# Side-chain chemistry at the interface between a minibinder and a bacterial cytochrome c

A binder for this site on an alphaproteobacterial cytochrome c has to meet two chemical demands at once. The surface carries arginines and lysines, whose charges need water or a polar partner, and among them lie tryptophans, histidines and aliphatic side chains that offer area to bury. Much of the site is loop, which leaves backbone groups open to hydrogen bonding as well. The binder examined here is a helical minibinder of 69 residues.

Target sequence: MKTLLTLIGLLMGFAMTQASAVELKPDDKATIAKGKSVYKSQCAACHGFRLRGQRNWRVRKPDGKLPAPPHDKSGHTWHHSSKQLFELTKFGPKALIGGNYQTDMPGYKDILSDEEIIAVLSYIKSTWPQKIRERHDAVDHKH

Starting binder sequence: MIEEIIEKLEFIKRELAEVTDIAPGQEESVEIIEEFLNKVRAMGSDEAKEYIEHTMYKKYSMLLHLLYI

Structure prediction before any mutation:
């Protein structure tokens, strides 16, 4: 768990130093259309076409890995800053959490461009109820 | 830093409270945050670091969702 504490400290410091580096565009039709296409091809098999994640996503599978969580209002995606979501997608959960963390989710740095990562996150945010989008905006301003 | 984790979780708890009418099921997340914060606040800094390391893998997998994924 040393790695988790190190990653938490790094993420907090990184988020504070990079607060305006990543901007999602959940109201831009072209960005959303690109993001939906990326989501369908790269994300939906695990996170669901309706963004609802896998069954029992809060509970570790027998192999010890967490199932793919929802990306809708019922999950925790909207609690994370745009920068954290971008880094999670680009580098993968293992890179952020560290240690011996086991996951089926890859980093996408060699599969998706930064623009495509921003597009898919913009698409996800565009699906949230307005109140949830507003709370995510508050997360971005705080961090 | 333990203080940064505490601050982030307190913020998330407040945000969850604002949306309980449209995002049911987040009450469990609030309870997990409160249980964790109560435990950690009773500890010294080094003890809290060790507790977080042990707990994140074994007891509170939801903290991974709340903080990271």
């Amino acid at each position: 768990m040393k790695t988790l504490l190190t990653l938490i400290g790094l993420l907090m410091g990184f988020a504070m130093t990079q607060a305006s580096a990543v901007e999602l565009k959940p109201d831009d039709k072209a960005t959303i259309a690109k993001g939906k296409s990326v989501y369908k091809s790269q994300c939906a098999a695990c996170h669901g076409f309706r963004l609802r994640g896998q069954r029992n996503w809060r509970v570790r599978k027998p192999d010890g890995k967490l199932p793919a969580p929802p990306h809708d209002k019922s999950g925790h995606t909207w609690h994370h800053s745009s920068k954290q979501l971008f880094e999670l997608t680009k580098f993968g959960p293992k890179a952020l959490i560290g240690g011996n963390y086991q996951t089926d989710m890859p980093g996408y740095k060699d599969i998706l461009s930064d623009e495509e990562i921003i597009a898919v996150l913009s698409y996800i945010k565009s699906t949230w109820p307005q109140k949830i989008r507003e709370r995510h905006d508050a997360v971005d301003h705080k961090h | 830093m333990i203080e940064e984790i505490i601050e982030k979780l307190e913020f998330i708890k407040r945000e969850l409270a604002e949306v309980t009418d449209i995002a049911p099921g987040q009450e469990e997340s609030v309870e997990i945050i409160e249980e964790f914060l109560n435990k950690v606040r009773a500890m010294g800094s080094d003890e809290a670091k060790e507790y977080i390391e042990h707990t994140m893998y074994k007891k509170y997998s939801m903290l991974l969702h709340l903080l990271y994924i």

Every structure here is a model, and every effect on binding is a computed judgment of the modelled interface rather than a measurement. Each variant is built on, and compared with, the best design up to that point, called the reference. Edits always refer to the binder.

## Helix 1 and nearby binder positions

K58E, in helix 3, leaves computed binding about where it was. The binder's Lys58 has no consistent partner, and the glutamate only grazes the target's Arg60, so the charge reversal yields no salt bridge. Elsewhere the binder's Leu64 gains contact with the target's Tyr101, while its Leu16 and Val19 each give up some packing. The starting design remains the reference.

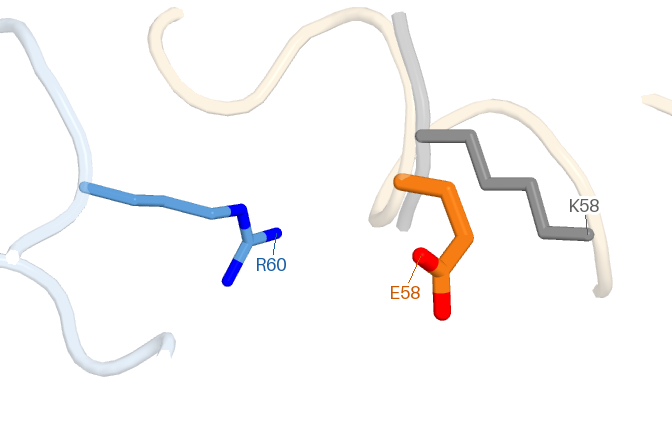
K58E beside the target's Arg60, with the old side chain in gray, the new one in orange and target residues in blue. In every panel, a dashed line is a polar contact in that particular model; the description keeps to bonds found in a majority of the models.

The pair F11M/L66T is strongly disfavored by the calculation. In the reference, Phe11 of helix 1 lies against the target's Val139 and Lys142, and the binder's Leu66, in helix 4, rests on the target's His76. The variant cannot be placed reliably on the target. Trading a flat ring for a flexible chain, or leucine for a smaller polar residue, could each weaken packing, and their effects cannot be separated.

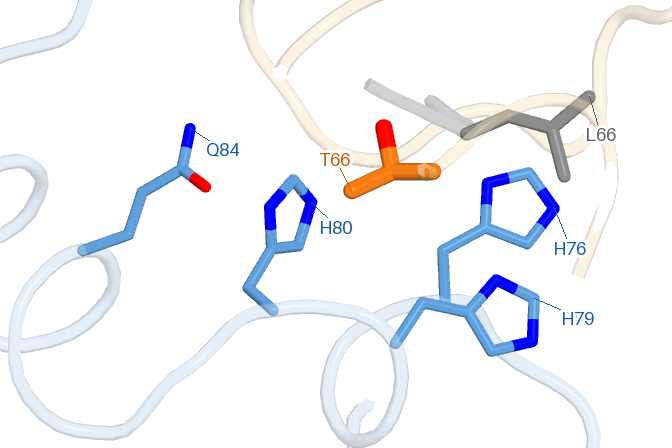
L66T with the target's His76, His79, His80 and Gln84.

With K8Y, the design is predicted to bind worse. Lys8 of helix 1 donates a hydrogen bond to the target's Gln84, whereas the tyrosine variant has no trustworthy docked arrangement. A rigid ring may be a poor substitute for a flexible amine at this polar spot.

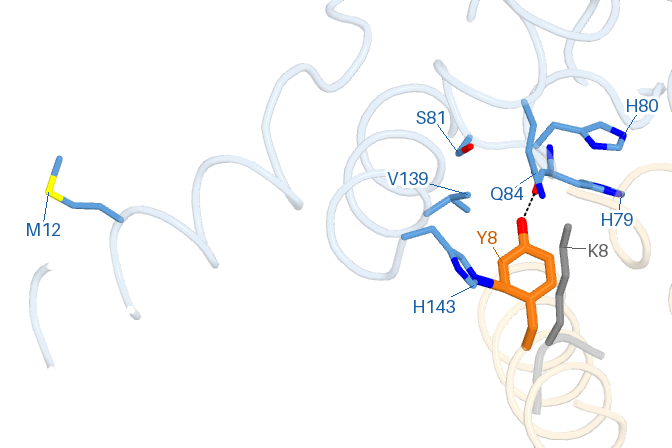
K8Y with target residues including His79, His80, Ser81 and Gln84.

L16F also ranks lower. The binder's Leu16 sits against the target's Trp78 and His79, and with phenylalanine the model no longer settles on a binding mode. Both side chains are hydrophobic, so the likelier difficulty is the size and shape of the ring.

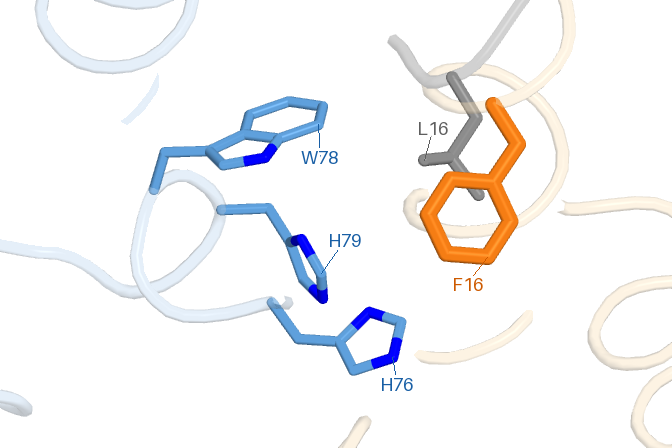
L16F with the target's His76, Trp78 and His79.

Computed binding goes down with V19Q. The binder's Val19 nestles among the target's Trp78, Lys131, Ile132 and Arg135. The glutamine complex is too uncertain to read, but a longer side chain with a polar amide would plausibly be hard to bury against tryptophan and isoleucine.

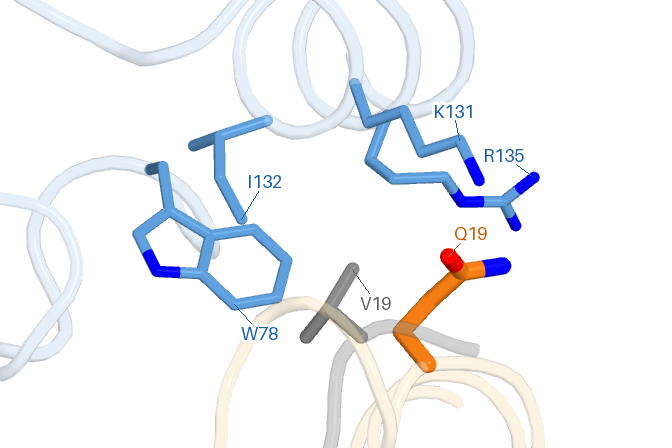
V19Q with the target's Trp78, Lys131, Ile132 and Arg135.

E18R/D21E, toward the end of helix 1, ranks level with the reference. Arg18 keeps the backbone hydrogen bond to the target's Lys131 and the contact with its Arg135 that Glu18 makes, although two positive charges now lie close together. Glu21 drops the salt bridge that Asp21 forms with Lys131. The tolerance of both changes suggests that charge pairing at these positions contributes little.

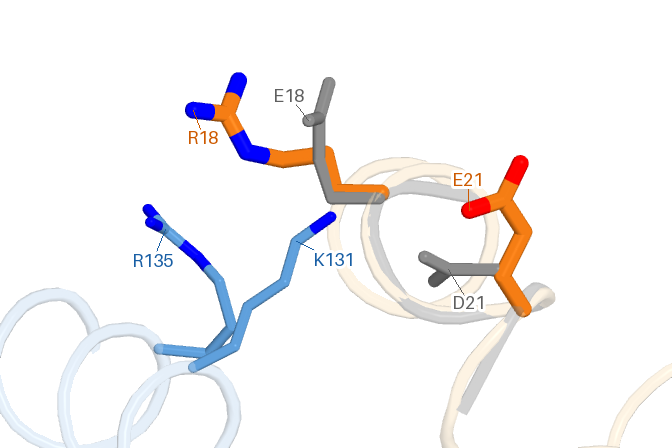
E18R/D21E with the target's Lys131 and Arg135.

E18Q alone makes no appreciable difference to the prediction. Glutamine has the length of glutamate without its charge, and it preserves the same contacts with the target's Lys131 and Arg135. The binder's Tyr68 loses a backbone hydrogen bond to the target's Gln84 at no evident cost. The starting design is still the reference.

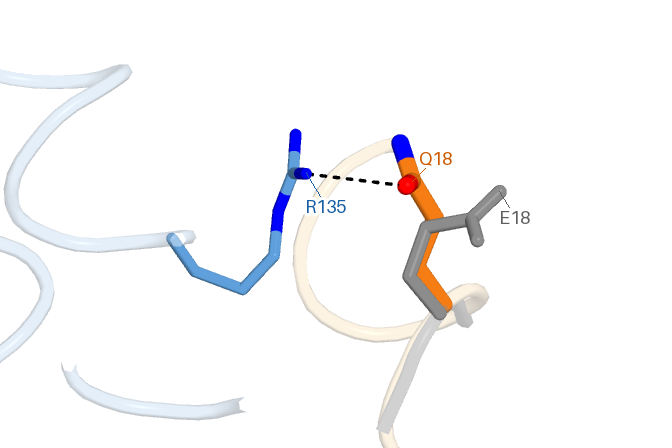
E18Q next to the target's Arg135.

## Helix 4 and the loop around the target's Pro67

H65Y is predicted to bind better. The binder's His65 lies against the target's Trp57, Leu66 and Pro69 and forms a backbone hydrogen bond with its His80. Tyr65 retains all of this and adds hydrogen bonds to the backbone of Trp57 and Pro67. The longer side chain appears to deliver a hydroxyl to loop backbone that histidine does not engage, while the ring keeps the nonpolar contacts. The edit is carried forward in the new reference.

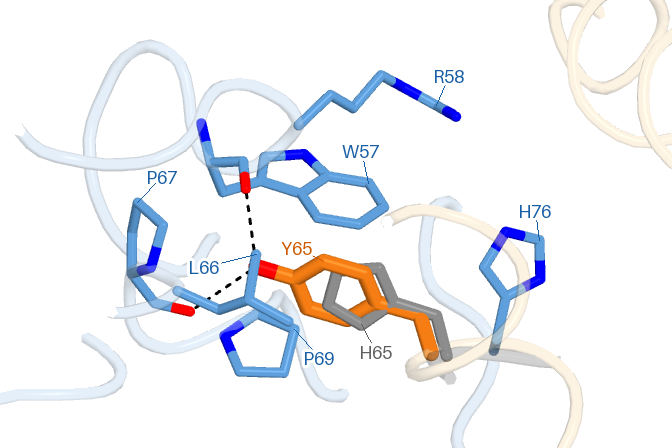
H65Y with target residues including Trp57, Leu66, Pro67 and Pro69.

Y65F sends computed binding sharply down. Phenylalanine differs only in lacking the hydroxyl, and the hydrogen bonds to the target's Trp57 and Pro67 disappear. The backbone link to His80 survives, but the ring leaves Trp57 and Pro69 and lies against the target's Leu66 and Ile97. The hydroxyl therefore seems to position the ring as well as supply polar contacts. Tyr65 stays.

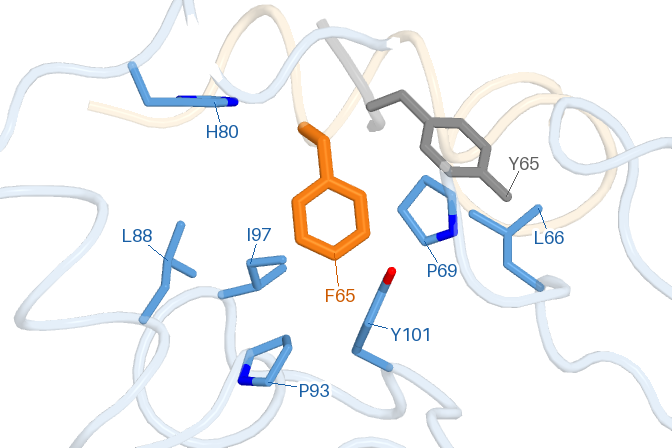
Y65F with target residues including Leu66, Pro69, His80 and Ile97.

## Helix 2 and the target's Arg58

The calculation favors G25D/K58E. Gly25 of helix 2 only skims the target's Arg58, whereas Asp25 forms a backbone hydrogen bond with it. The binder's position 58 stays in marginal contact with the target's Arg60, as lysine or as glutamate. The binder's Gln26 gains a hydrogen bond to the backbone of the target's Gly75, and its Leu16 gains contact with His76, while its Val19 parts from Arg135. Because K58E alone was neutral on the starting design, Asp25 is the more plausible contributor, but it is never tested separately. Both edits enter the reference.

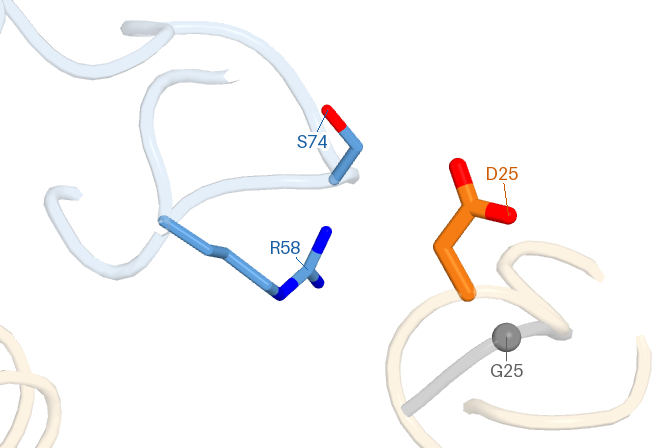
G25D with the target's Arg58 and Ser74.

S29D, one turn further along helix 2, ranks higher. Ser29 hydrogen-bonds to the target's His76. Aspartate keeps that bond, sits against the histidine and adds a salt bridge to the target's Arg58. A short carboxylate seems well suited to serving both partners, enough to outweigh the loss of the binder's Lys8 hydrogen bond to Gln84 and its Met62 contact with His76. This variant becomes the reference.

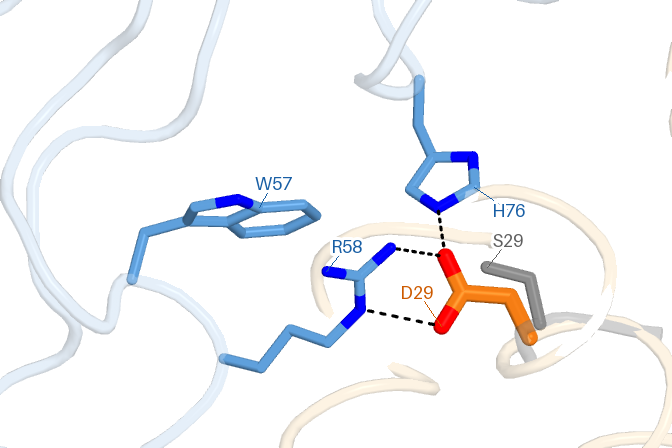
S29D with the target's Trp57, Arg58 and His76.

Predicted binding is essentially unchanged by E28N. The binder's Glu28 is at the very edge of contact with the target's Arg58, and asparagine finds no regular partner. The backbone hydrogen bond between the binder's Asp25 and Arg58 also lapses. An acid that is merely near the arginine apparently adds little, and the edit is not kept.

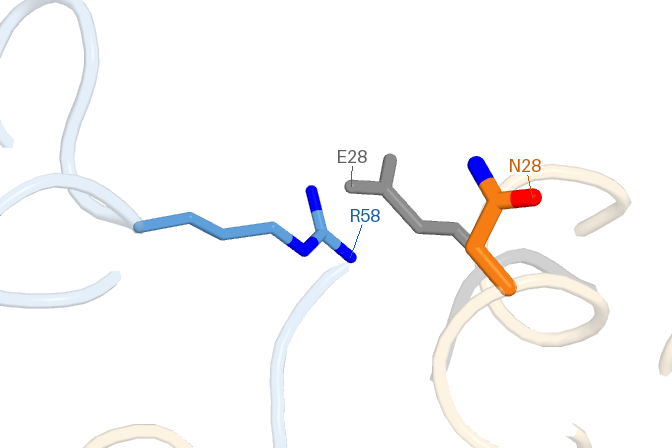
E28N near the target's Arg58.

## Helices 3 and 4 and the face of helix 1

Y57W/L66V is neither favored nor disfavored. At the binder's position 57, in helix 3, tryptophan keeps the tyrosine's backbone hydrogen bond to the target's Arg60 but rests on Tyr101 instead of Ile97. The binder's Val66 maintains leucine's contact with the target's His76 and adds a backbone hydrogen bond to His80. Helix 2 gains contacts with the target's Ser74 and Arg58, while the binder's Phe11 comes away from Val139 and Lys142. Gains and losses may cancel, and the reference stands.

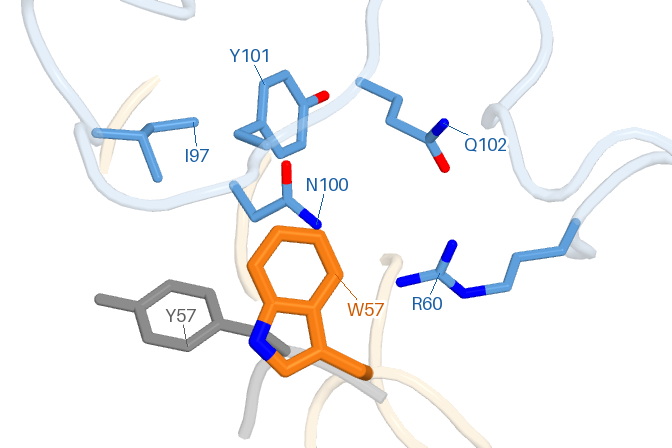
Y57W with target residues including Arg60, Ile97 and Tyr101.

Y65L is predicted to bind far worse. The binder's Tyr65 hydrogen-bonds to the backbone of the target's Trp57 and Pro67 while covering Leu66 and Pro69, and the leucine variant gives no dependable complex. Leucine has neither the ring nor a polar tip, so hydrophobicity alone appears insufficient here.

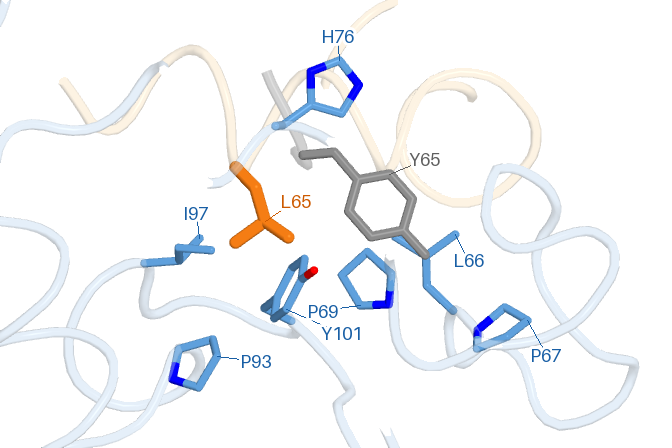
Y65L with target residues including Leu66, Pro67, Pro69 and His76.

E18D ranks much lower. Like Glu18, the aspartate makes a backbone hydrogen bond with the target's Lys131 and touches its Arg135, and it even adds a salt bridge to that arginine. Meanwhile the binder's Phe11 loses the target's Val139 and Lys142, and its Leu64 loses Ile97. The contacts explain the size of the drop poorly, since Phe11 also lets go in the neutral Y57W/L66V. Given that the longer glutamine and arginine were tolerated earlier, aspartate's short reach or weak helix propensity may be responsible.

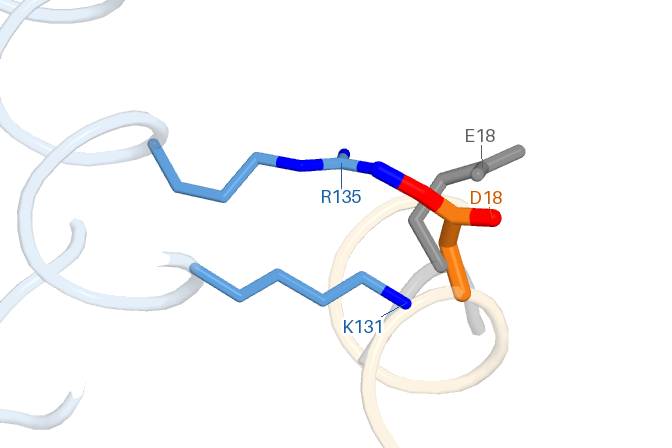
E18D with the target's Lys131 and Arg135.

Computed binding falls steeply with S61D. Ser61 of helix 4 lies against the target's Arg60. Aspartate keeps that contact, forms a salt bridge with the arginine and also touches the target's Leu66, while the binder's Lys8 regains its hydrogen bond to Gln84. These gains do not account for the outcome. One possibility is that the carboxylate sheds water beside a leucine, at a cost the salt bridge does not repay.

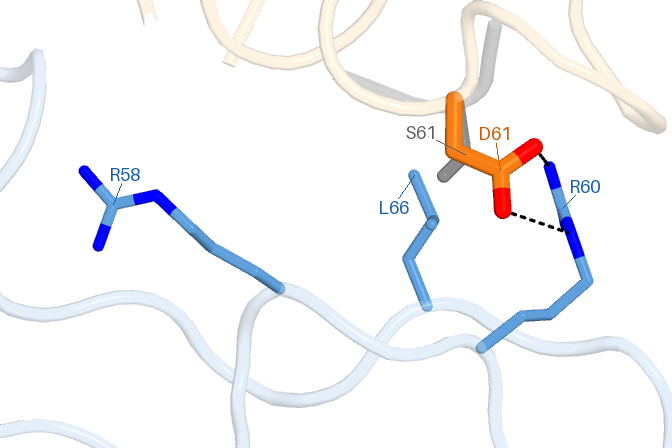
S61D with the target's Arg58, Arg60 and Leu66.

E15V/I69A is heavily disfavored. In the reference, Glu15 of helix 1 lies on the target's Trp78 and pairs with its Arg135, and the binder's C-terminal Ile69 contacts the target's Ile97. No convincing placement emerges for the variant. Valine cannot form the salt bridge and alanine offers less nonpolar surface, so either edit or both could be responsible.

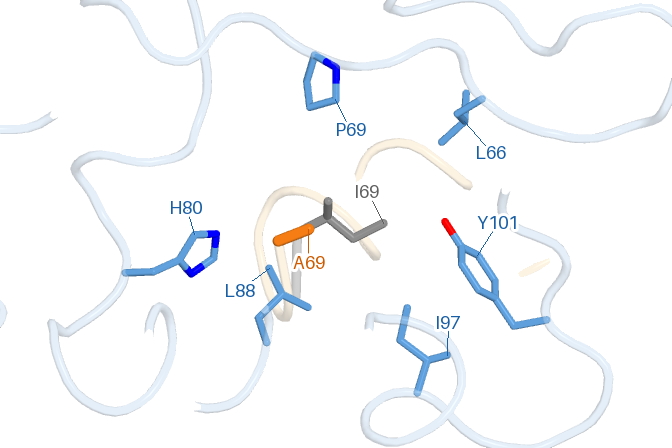
I69A with target residues including Leu66, Leu88, Ile97 and Tyr101.

Y65F, now made on the reference containing Asp25, Asp29 and Glu58, again ranks far lower. The tyrosine's hydrogen bonds to the backbone of the target's Trp57 and Pro67 are unavailable to phenylalanine, and this time the binder's position is left unresolved. The added acids evidently do not compensate for the missing hydroxyl.

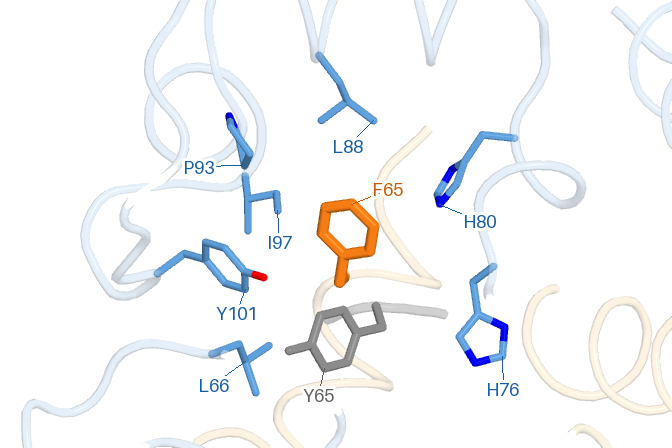
Y65F with target residues including Leu66, His76, His80 and Ile97.

For I22T/L64M, predicted binding goes down. Thr22, at the end of helix 1, keeps isoleucine's backbone hydrogen bond to the target's Lys73 and its contact with Ile132, but touches Pro129 in place of Lys131. The neighboring Asp21 loses its salt bridge to Lys131. In helix 4, Met64 meets the same target residues as leucine, namely Leu66, Ile97 and Tyr101. The visible changes center on position 22, although a poorer methionine fit cannot be excluded. Neither edit is kept.

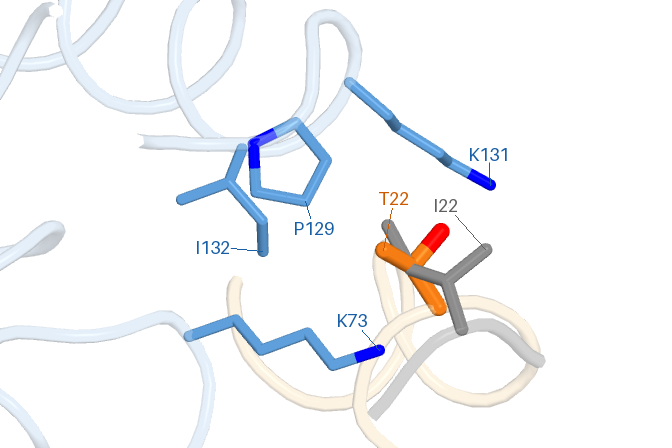
I22T with the target's Lys73, Pro129, Lys131 and Ile132.

## What the predictions favor at this site

The best design overall is G25D/S29D/K58E/H65Y. It ranks far above the starting design, and its interface is modelled with confidence.

Final binder sequence: MIEEIIEKLEFIKRELAEVTDIAPDQEEDVEIIEEFLNKVRAMGSDEAKEYIEHTMYEKYSMLLYLLYI

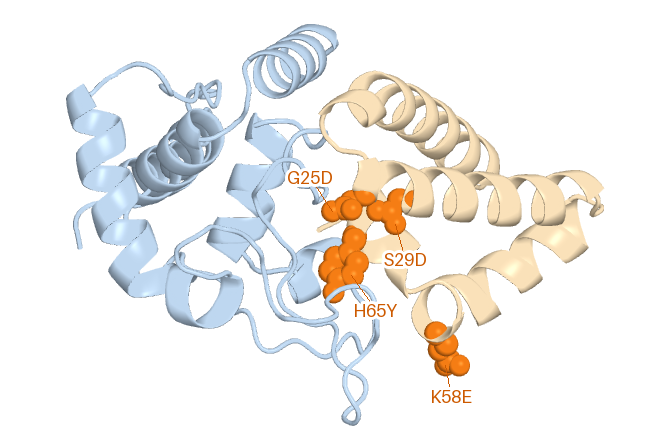
The final complex, with the target in pale blue, the binder in pale orange and the side chains that differ from the start as orange spheres.

The clearest predicted preference is for tyrosine at binder position 65, where the ring lies against the target's Trp57, Leu66 and Pro69 and the hydroxyl reaches loop backbone. Histidine is less favored, and phenylalanine and leucine are strongly disfavored. On helix 2, the predictions favor aspartate at position 29, between the target's Arg58 and His76. Asp25 and Glu58 are supported only as a pair.

Along helix 1, the calculation prefers compact aliphatic residues against the target's Trp78, with Leu16 over phenylalanine and Val19 over glutamine, and it prefers lysine to tyrosine at position 8. The binder's Phe11, Glu15, Ile22, Leu64 and Ile69 supply further packing and, for Glu15, a salt bridge. Keeping them is prudent, though they were changed only in paired edits. Positions 18, 21, 28 and 58 tolerate some changes in charge or length.

The predictions do not favor adding acid wherever the target is basic. Aspartate at position 18 or 61 forms a new salt bridge and still ranks far lower, so both are best avoided. The favored polar groups are those that reach a partner while the packing around them stays largely intact.